# Designing a minibinder for a PemK/MazF family toxin

The target is a type II toxin-antitoxin system PemK/MazF family toxin from a Marinimicrobia bacterium.

Target sequence: MNKNYNKWDIVLIKLRRAAKTFKRPALIISPKQYNSEGLVVILPITSRVDTRMKQMDYYITNWKESGLPKPSLVKLRFATISVRIIDKKIGTLHEEDVFNLLNLL

Starting binder: SRRAAAQFLLAFLDFVEAGGNLEAKRAAHRRARKALGLPDKEVSSAEELEKEGKIFKKILKKMIKQGVFRKIDDDDDDDQ

Backbone model:
Amino acid sequence: MNKNYNKWDIVLIKLRRAAKTFKRPALIISPKQYNSEGLVVILPITSRVDTRMKQMDYYITNWKESGLPKPSLVKLRFATISVRIIDKKIGTLHEEDVFNLLNLL
Amino acid sequence: SRRAAAQFLLAFLDFVEAGGNLEAKRAAHRRARKALGLPDKEVSSAEELEKEGKIFKKILKKMIKQGVFRKIDDDDDDDQ
Repeated sequence: MNKNYNKWDIVLIKLRRAAKTFKRPALIISPKQYNSEGLVVILPITSRVDTRMKQMDYYITNWKESGLPKPSLVKLRFATISVRIIDKKIGTLHEEDVFNLLNLL
Repeated sequence: SRRAAAQFLLAFLDFVEAGGNLEAKRAAHRRARKALGLPDKEVSSAEELEKEGKIFKKILKKMIKQGVFRKIDDDDDDDQ
């Protein structure tokens, strides 16, 4: 398990709902220095960009370059998760998107 | 408010990221105090900043424990 995730990494997290396990992308926003304590701070990522828009979501311009398989957006709702539910890193948010996201925060 | 809590969280994460960069750490410290509604506090030394960081960490841990930030499954998630 890779336990040294970096800020702006895009990871898949393992979630359980109704006895089913599924994976979701999430954006790490906590720095490496914070992440070593077993908790990370994330923003959820969803590919439902046209029907589930909620207040202040960030549409990722460079989703492909960031490692995402579909057009996606970042939900501006912070969550803390255990590093143990992270399945793997799939990419890093493109720096143009980092700049734009920070302007929304 | 939830917005103020989010601003504190972001400032604290920047504070941690700054590490030994004291100018960046002082800037993040000022933003964190502002987010908490506290008056400005001049903090110049690395030792003083570390003491402030421990206080901020305790505050953040309380916020997380009290559910100030949403859980990953709090909202409708349509990717499943």

All structures and binding outcomes here are computational predictions, and none has been measured.

1. What does Leu9Ile do in the binder's first helix? It is predicted to bind far worse, so the starting design remains the parent. Leu9 rests against the target's Val41 and Phe78, whereas the isoleucine version cannot be placed on the target with confidence. Isoleucine is just as hydrophobic but branches closer to the backbone, which suggests that shape matters here, though there are no reliable new contacts to confirm it.

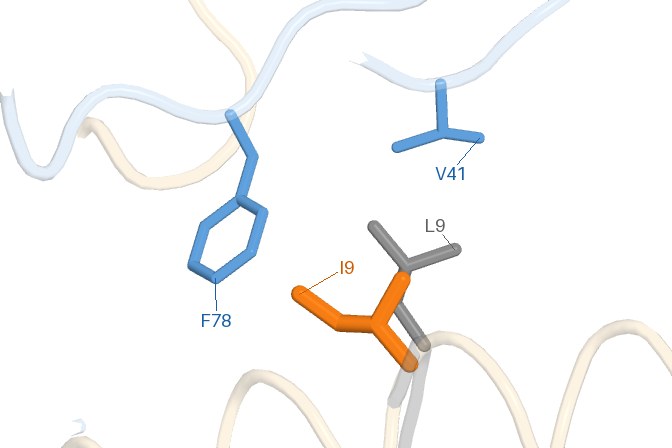
Leu9Ile beside the target's Val41 and Phe78, with the old side chain in gray, the new one in orange and target residues in blue. The close-ups each come from a single predicted structure, whose polar contacts are dashed; some don't hold up in repeat predictions, and the text doesn't count them.

2. How does Ile64Phe fare in the third helix? Predicted binding improves, and this design becomes the parent. Ile64 touches the target's Thr80, while phenylalanine reaches Ala79 as well, and the binder's Phe69 now settles against the target's Phe78. The broader ring probably covers this patch more fully, outweighing the contacts that the binder's tail loses with the target's Arg24 and Arg48.

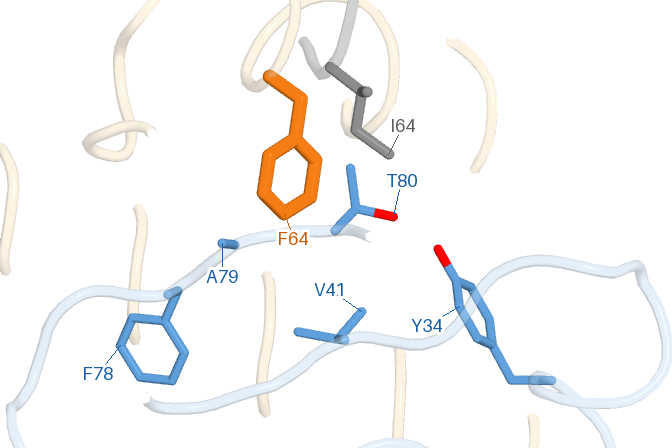
Ile64Phe with the target's Tyr34, Val41, Phe78, Ala79 and Thr80.

3. What happens with Asp75Pro, in the binder's acidic tail? The design is predicted to bind about as well as the parent, which stays. Asp75 forms a salt bridge with the target's Arg77, and proline makes no lasting contact. An exposed charge pair on a flexible tail may be worth little, since water competes for both partners.

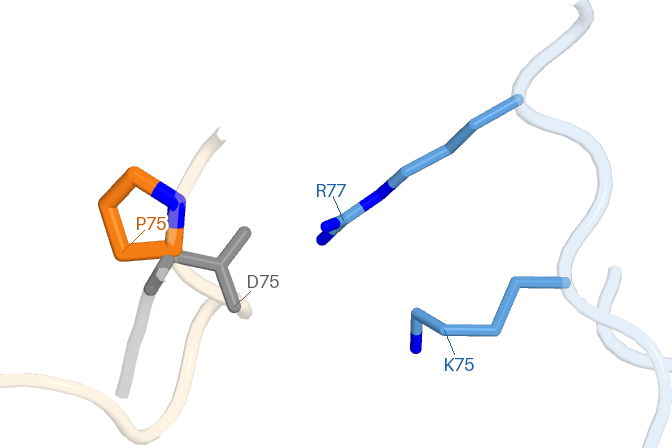
Asp75Pro near the target's Lys75 and Arg77.

4. And Asp74Glu, one position earlier? Predicted binding is essentially unchanged, and the substitution is dropped. Neither aspartate nor glutamate holds a steady contact with the target, so lengthening the side chain while keeping its charge has little to act on.

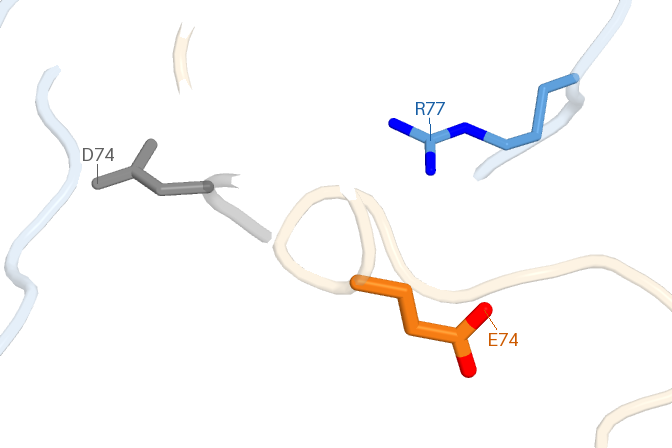
Asp74Glu near the target's Arg77, with the old binder laid onto the new pose.

5. What about reversing a charge with Asp75Lys? This too is predicted to bind much like the parent, and is not kept. The salt bridge to the target's Arg77 gives way to a glancing contact with its Arg17. With both proline and lysine tolerated, that bridge looks dispensable in this parent.

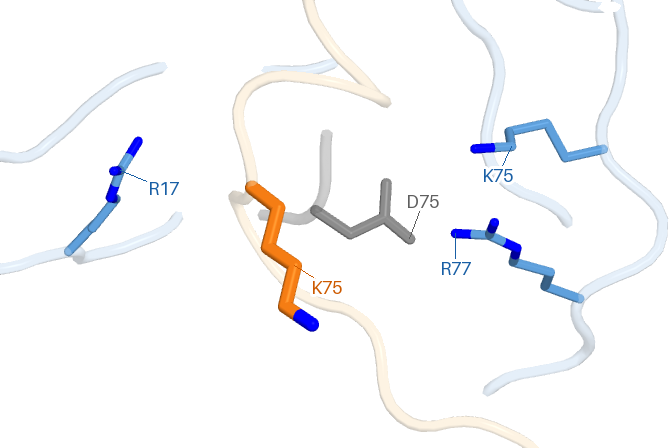
Asp75Lys with the target's Arg17, Lys75 and Arg77.

6. Back in the first helix, what comes of Leu10Phe? The design is predicted to bind worse and is set aside. Leu10 lies against the target's Phe78 and Leu105. Phenylalanine keeps Leu105 and reaches Ile29 and Leu102, but leaves Phe78, and the binder shifts. Its Arg3 gains contacts, but its Arg2 approaches the like-charged target Arg77, and its Leu13 and Phe64 lose the target's Val41 and Thr80, respectively. The ring seems to fit only by disturbing the surrounding interface.

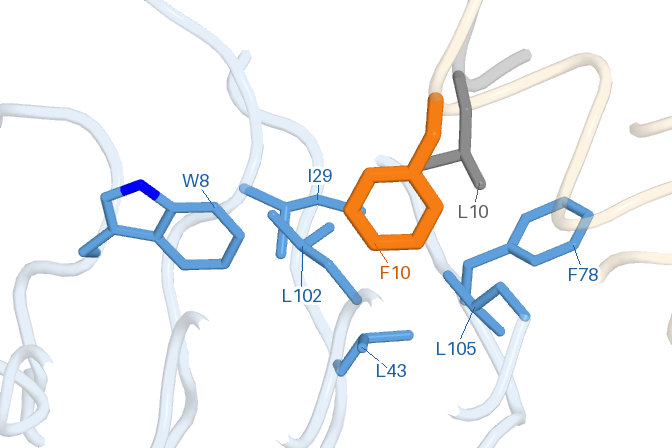
Leu10Phe among the target's Ile29, Phe78, Leu102 and Leu105.

7. How does the third helix respond to Leu60His? Predicted binding is far worse, and leucine stays. Leu60 only grazes the target's Tyr34, while histidine presses against it and forms a hydrogen bond, accompanied by a shift in the binder's pose. The added contact alone would not explain a loss. Possibly a rigid, polar ring is costly to accommodate where a hydrophobic side chain sat.

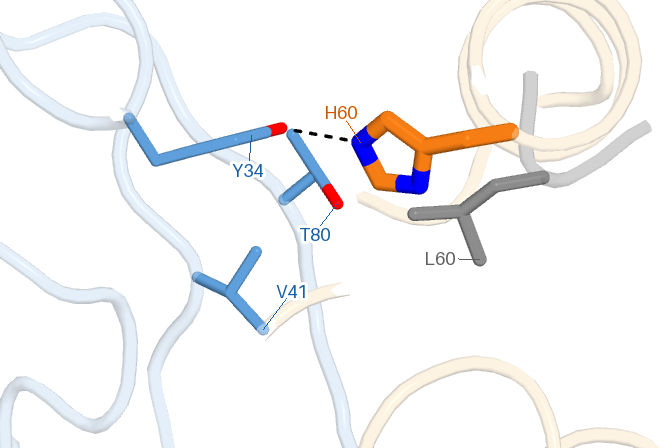
Leu60His with the target's Tyr34, Val41 and Thr80.

8. Does a hydrophobic residue in the tail, Asp74Val, change anything? The prediction is about level with the parent, so aspartate is retained. Valine lies against the target's Leu15 and Arg17, where aspartate has no steady partner. Perhaps so small a patch only just repays the cost of holding a mobile segment in place.

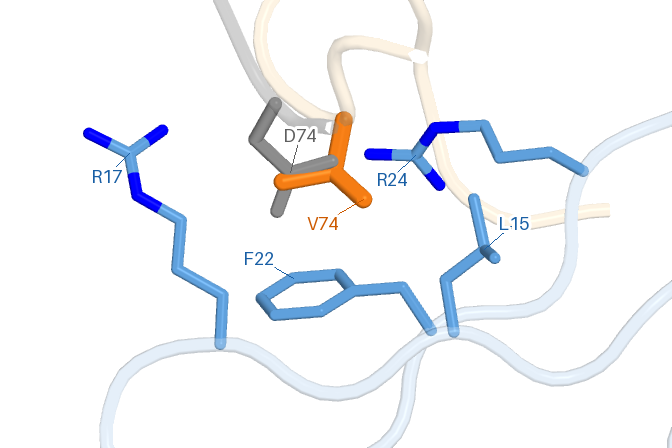
Asp74Val with the target's Leu15, Arg17, Phe22 and Arg24.

9. What is the effect of Gln80Trp at the binder's very end? It is predicted to bind better and becomes the new parent, alongside Phe64. Glutamine has no stable contact. Tryptophan nestles among the target's Leu12, Lys23, Arg24, Pro25, Ser47, Leu68, Pro69 and Lys70, and its backbone hydrogen-bonds to that of Lys23. The binder's Asp77 also gains hydrogen bonds to the target's Thr46 and Ser47. A large, flat ring suits a site lined with leucines, prolines and the carbon stems of basic residues, and it probably anchors the tail.

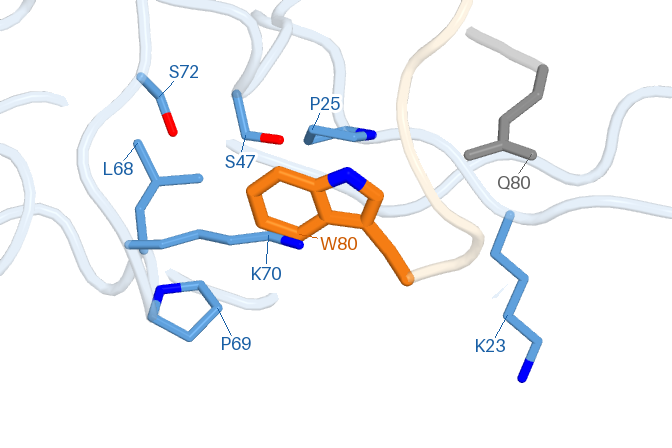
Gln80Trp among the target's Lys23, Pro25, Ser47, Leu68, Pro69 and Lys70, with the old binder laid onto the new pose.

10. Where does Leu60Tyr lead in the third helix? To a design predicted to bind worse, which is not carried forward. Tyrosine turns leucine's light touch on the target's Tyr34 into a fuller contact and hydrogen-bonds to both Tyr34 and Thr80. Nearby contacts reshuffle: the binder's Phe69 gains a backbone hydrogen bond to the target's Thr80, but Phe64 loses the target's Ala79, and Ile72 trades the target's Ile42 for Ile81. As with histidine, a polar ring may disturb the fit more than its hydrogen bonds repay.

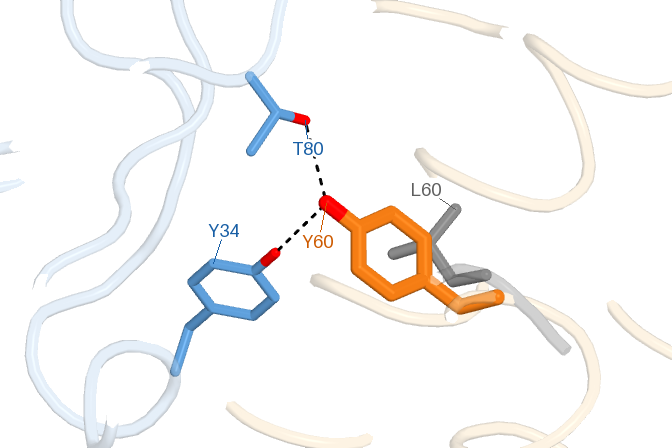
Leu60Tyr beside the target's Tyr34 and Thr80.

11. What follows from Glu17Asn in the first helix? The model predicts worse binding, so the parent stands. Glu17 forms a salt bridge with the target's Lys7, touches Pro31 and makes a hydrogen bond with Gln33 that involves the backbone. Shorter and uncharged, asparagine keeps only the Pro31 contact. Glutamate's charge and reach may both matter, although this step cannot separate them.

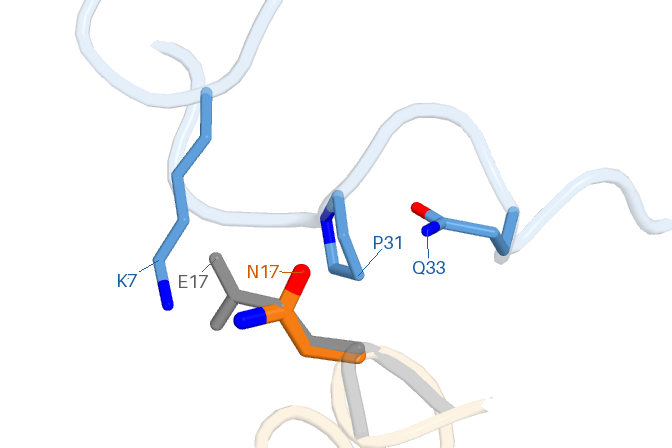
Glu17Asn with the target's Lys7, Pro31 and Gln33.

12. Does Lys71Arg, in the loop after the third helix, make a difference? Hardly any is predicted, and lysine is kept. Neither basic side chain has a steady contact with the target. Elsewhere, the salt bridge between the binder's Lys57 and the target's Glu37 disappears, hinting that it is not essential.

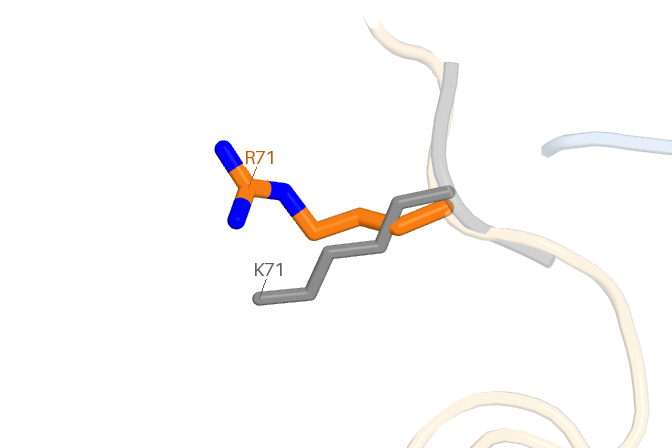
Lys71Arg, with no target residue close enough to be drawn.

13. How about its neighbor, with Ile72Phe? Predicted binding stays about the same, as does the parent. Ile72 sits against the target's Leu15, Ile42 and Ala79. Phenylalanine keeps Leu15 and Ile42 and swaps Ala79 for Ile13 and Pro44, while the binder's Asp77 and Trp80 lose packing against the target's Arg48 and Arg24, respectively. This hydrophobic patch appears to accept either shape, with gains and losses roughly balanced.

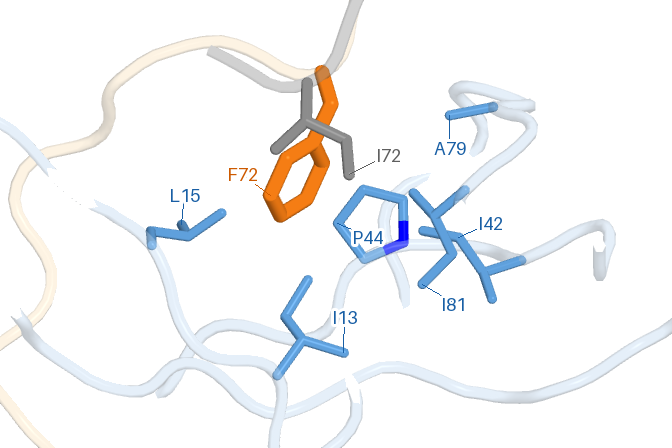
Ile72Phe among the target's Ile13, Leu15, Ile42, Pro44, Ala79 and Ile81.

14. What does Ala6Leu bring to the first helix? This design is predicted to bind far worse and is discarded. Both side chains touch the target's Phe78, so the extra bulk finds no new partner. Meanwhile the binder's Leu13 loses the target's Val41, and its Arg70 and Asp77 lose packing against the target's Arg77 and Arg48. Alanine likely allows a close approach to Phe78 that leucine obstructs.

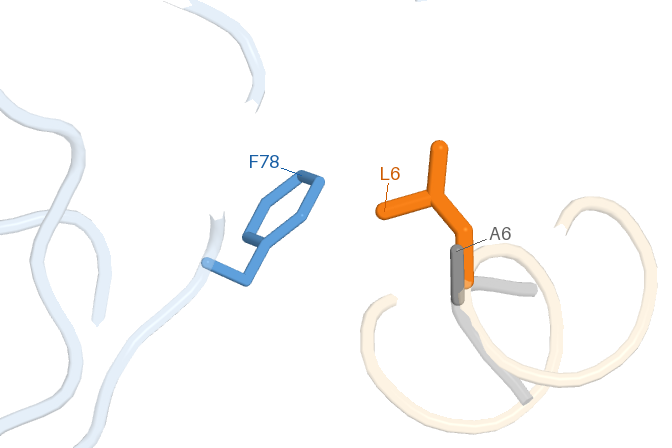
Ala6Leu against the target's Phe78.

15. Does the tail notice Asp73Glu? It is predicted to bind about equally well, and the parent is unchanged. Aspartate merely brushes the target's Lys75, and glutamate has no persistent contact. The binder's Asp74 picks up a salt bridge with the target's Arg24, without an evident benefit.

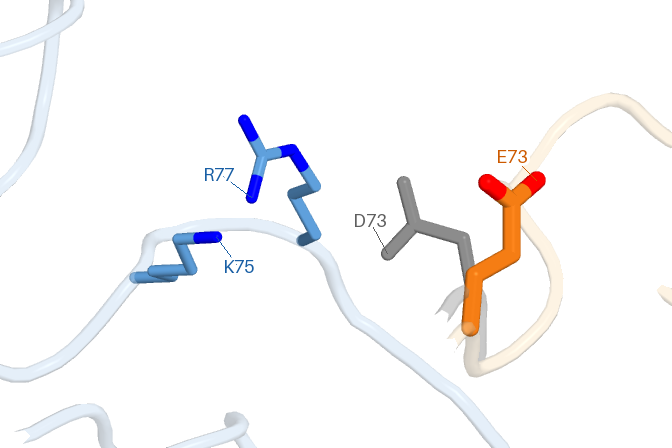
Asp73Glu near the target's Lys75 and Arg77.

16. What if Phe64Ile restores the original residue in the third helix? The design is predicted to bind worse, so Phe64 stays. Isoleucine keeps the target's Thr80 but gives up Ala79. The binder's Leu60 moves closer to the target's Tyr34 and its Asp74 pairs with the target's Arg24, while its Arg70 and Trp80 lose the target's Arg77 and Ser47. This mirrors step 2, showing that the predicted advantage of the ring persists with Trp80 present.

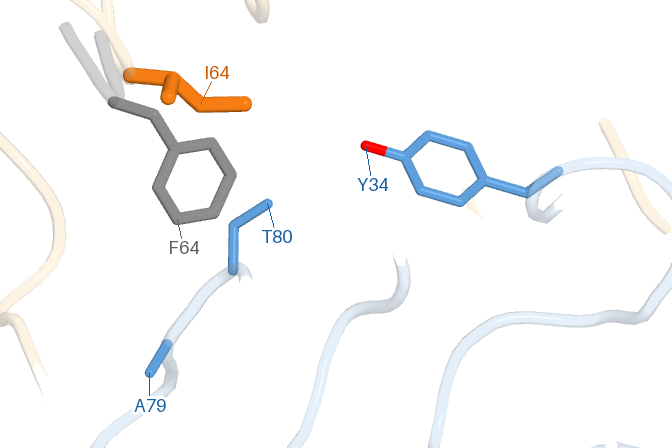
Phe64Ile with the target's Tyr34, Ala79 and Thr80.

17. How does Trp80Asn play out at the tip of the tail? Predicted binding is worse, and tryptophan is retained. Asparagine only skims the target's Arg24 and Arg48, losing both the broad packing of the ring and the backbone hydrogen bond to Lys23. The binder's Asp77 also loses its hydrogen bonds to the target's Ser47. Like glutamine, this smaller polar residue seems unable to hold the tail's end in place.

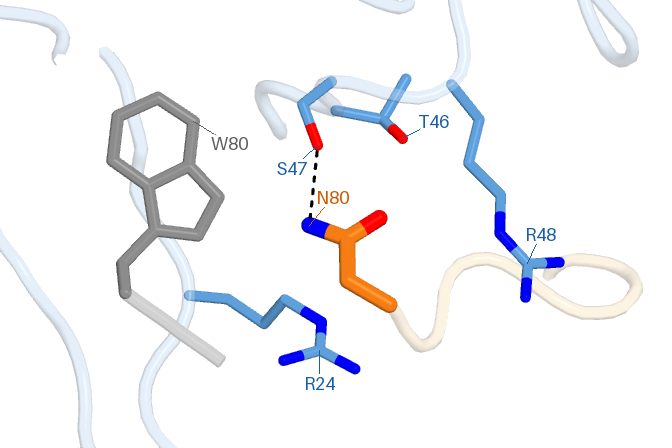
Trp80Asn near the target's Arg24, Thr46, Ser47 and Arg48, with the old binder laid onto the new pose.

The best design overall comes from step 9 and carries Ile64Phe/Gln80Trp. It is predicted to bind far better than the starting design, with a confidently modelled interface.

Final binder: SRRAAAQFLLAFLDFVEAGGNLEAKRAAHRRARKALGLPDKEVSSAEELEKEGKIFKKILKKMFKQGVFRKIDDDDDDDW

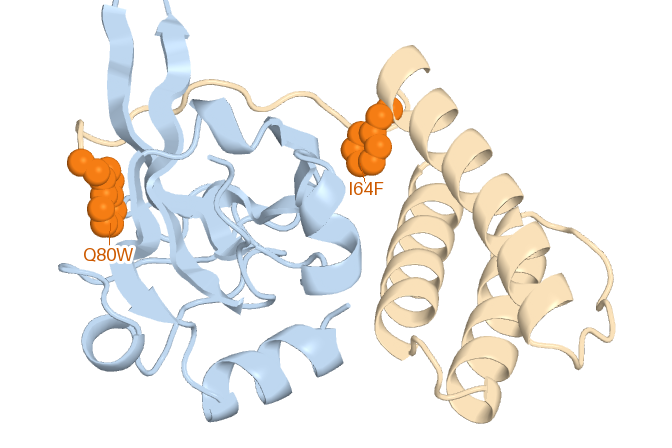
The final complex, with the target in pale blue, the binder in pale orange and the changed side chains, Phe64 and Trp80, as orange spheres.

So what does this target want from a binder? The predictions favor a closely fitted first helix, with small Ala6 against the target's Phe78 and leucines at 9 and 10 covering its Val41, Phe78 and Leu105. Extra bulk at 6 or 10, or different branching at 9, is best avoided. The binder's Phe12, Leu13 and Val16 extend this face toward the target's Tyr34, though they are untested. At position 17, the predictions prefer glutamate, which reaches the target's Lys7 and Gln33, to asparagine.

Aromatic rings are favored at two binder positions: phenylalanine at 64, over the target's Ala79 and Thr80, and tryptophan at 80, in the site around its Pro25, Leu68 and Pro69. With Trp80 in place, the binder's Asp77 hydrogen-bonds to the target's Thr46 and Ser47. Position 60 does better with leucine than with histidine or tyrosine, despite their hydrogen bonds, and position 72 accepts isoleucine or phenylalanine.

Binder positions 71 and 73 to 75 are indifferent to the substitutions tried, although 74 and 75 are tested only before Trp80 arrives, and both form salt bridges in the final model. Overall, the predictions favor keeping the first helix snug and placing large rings where the target has room for them.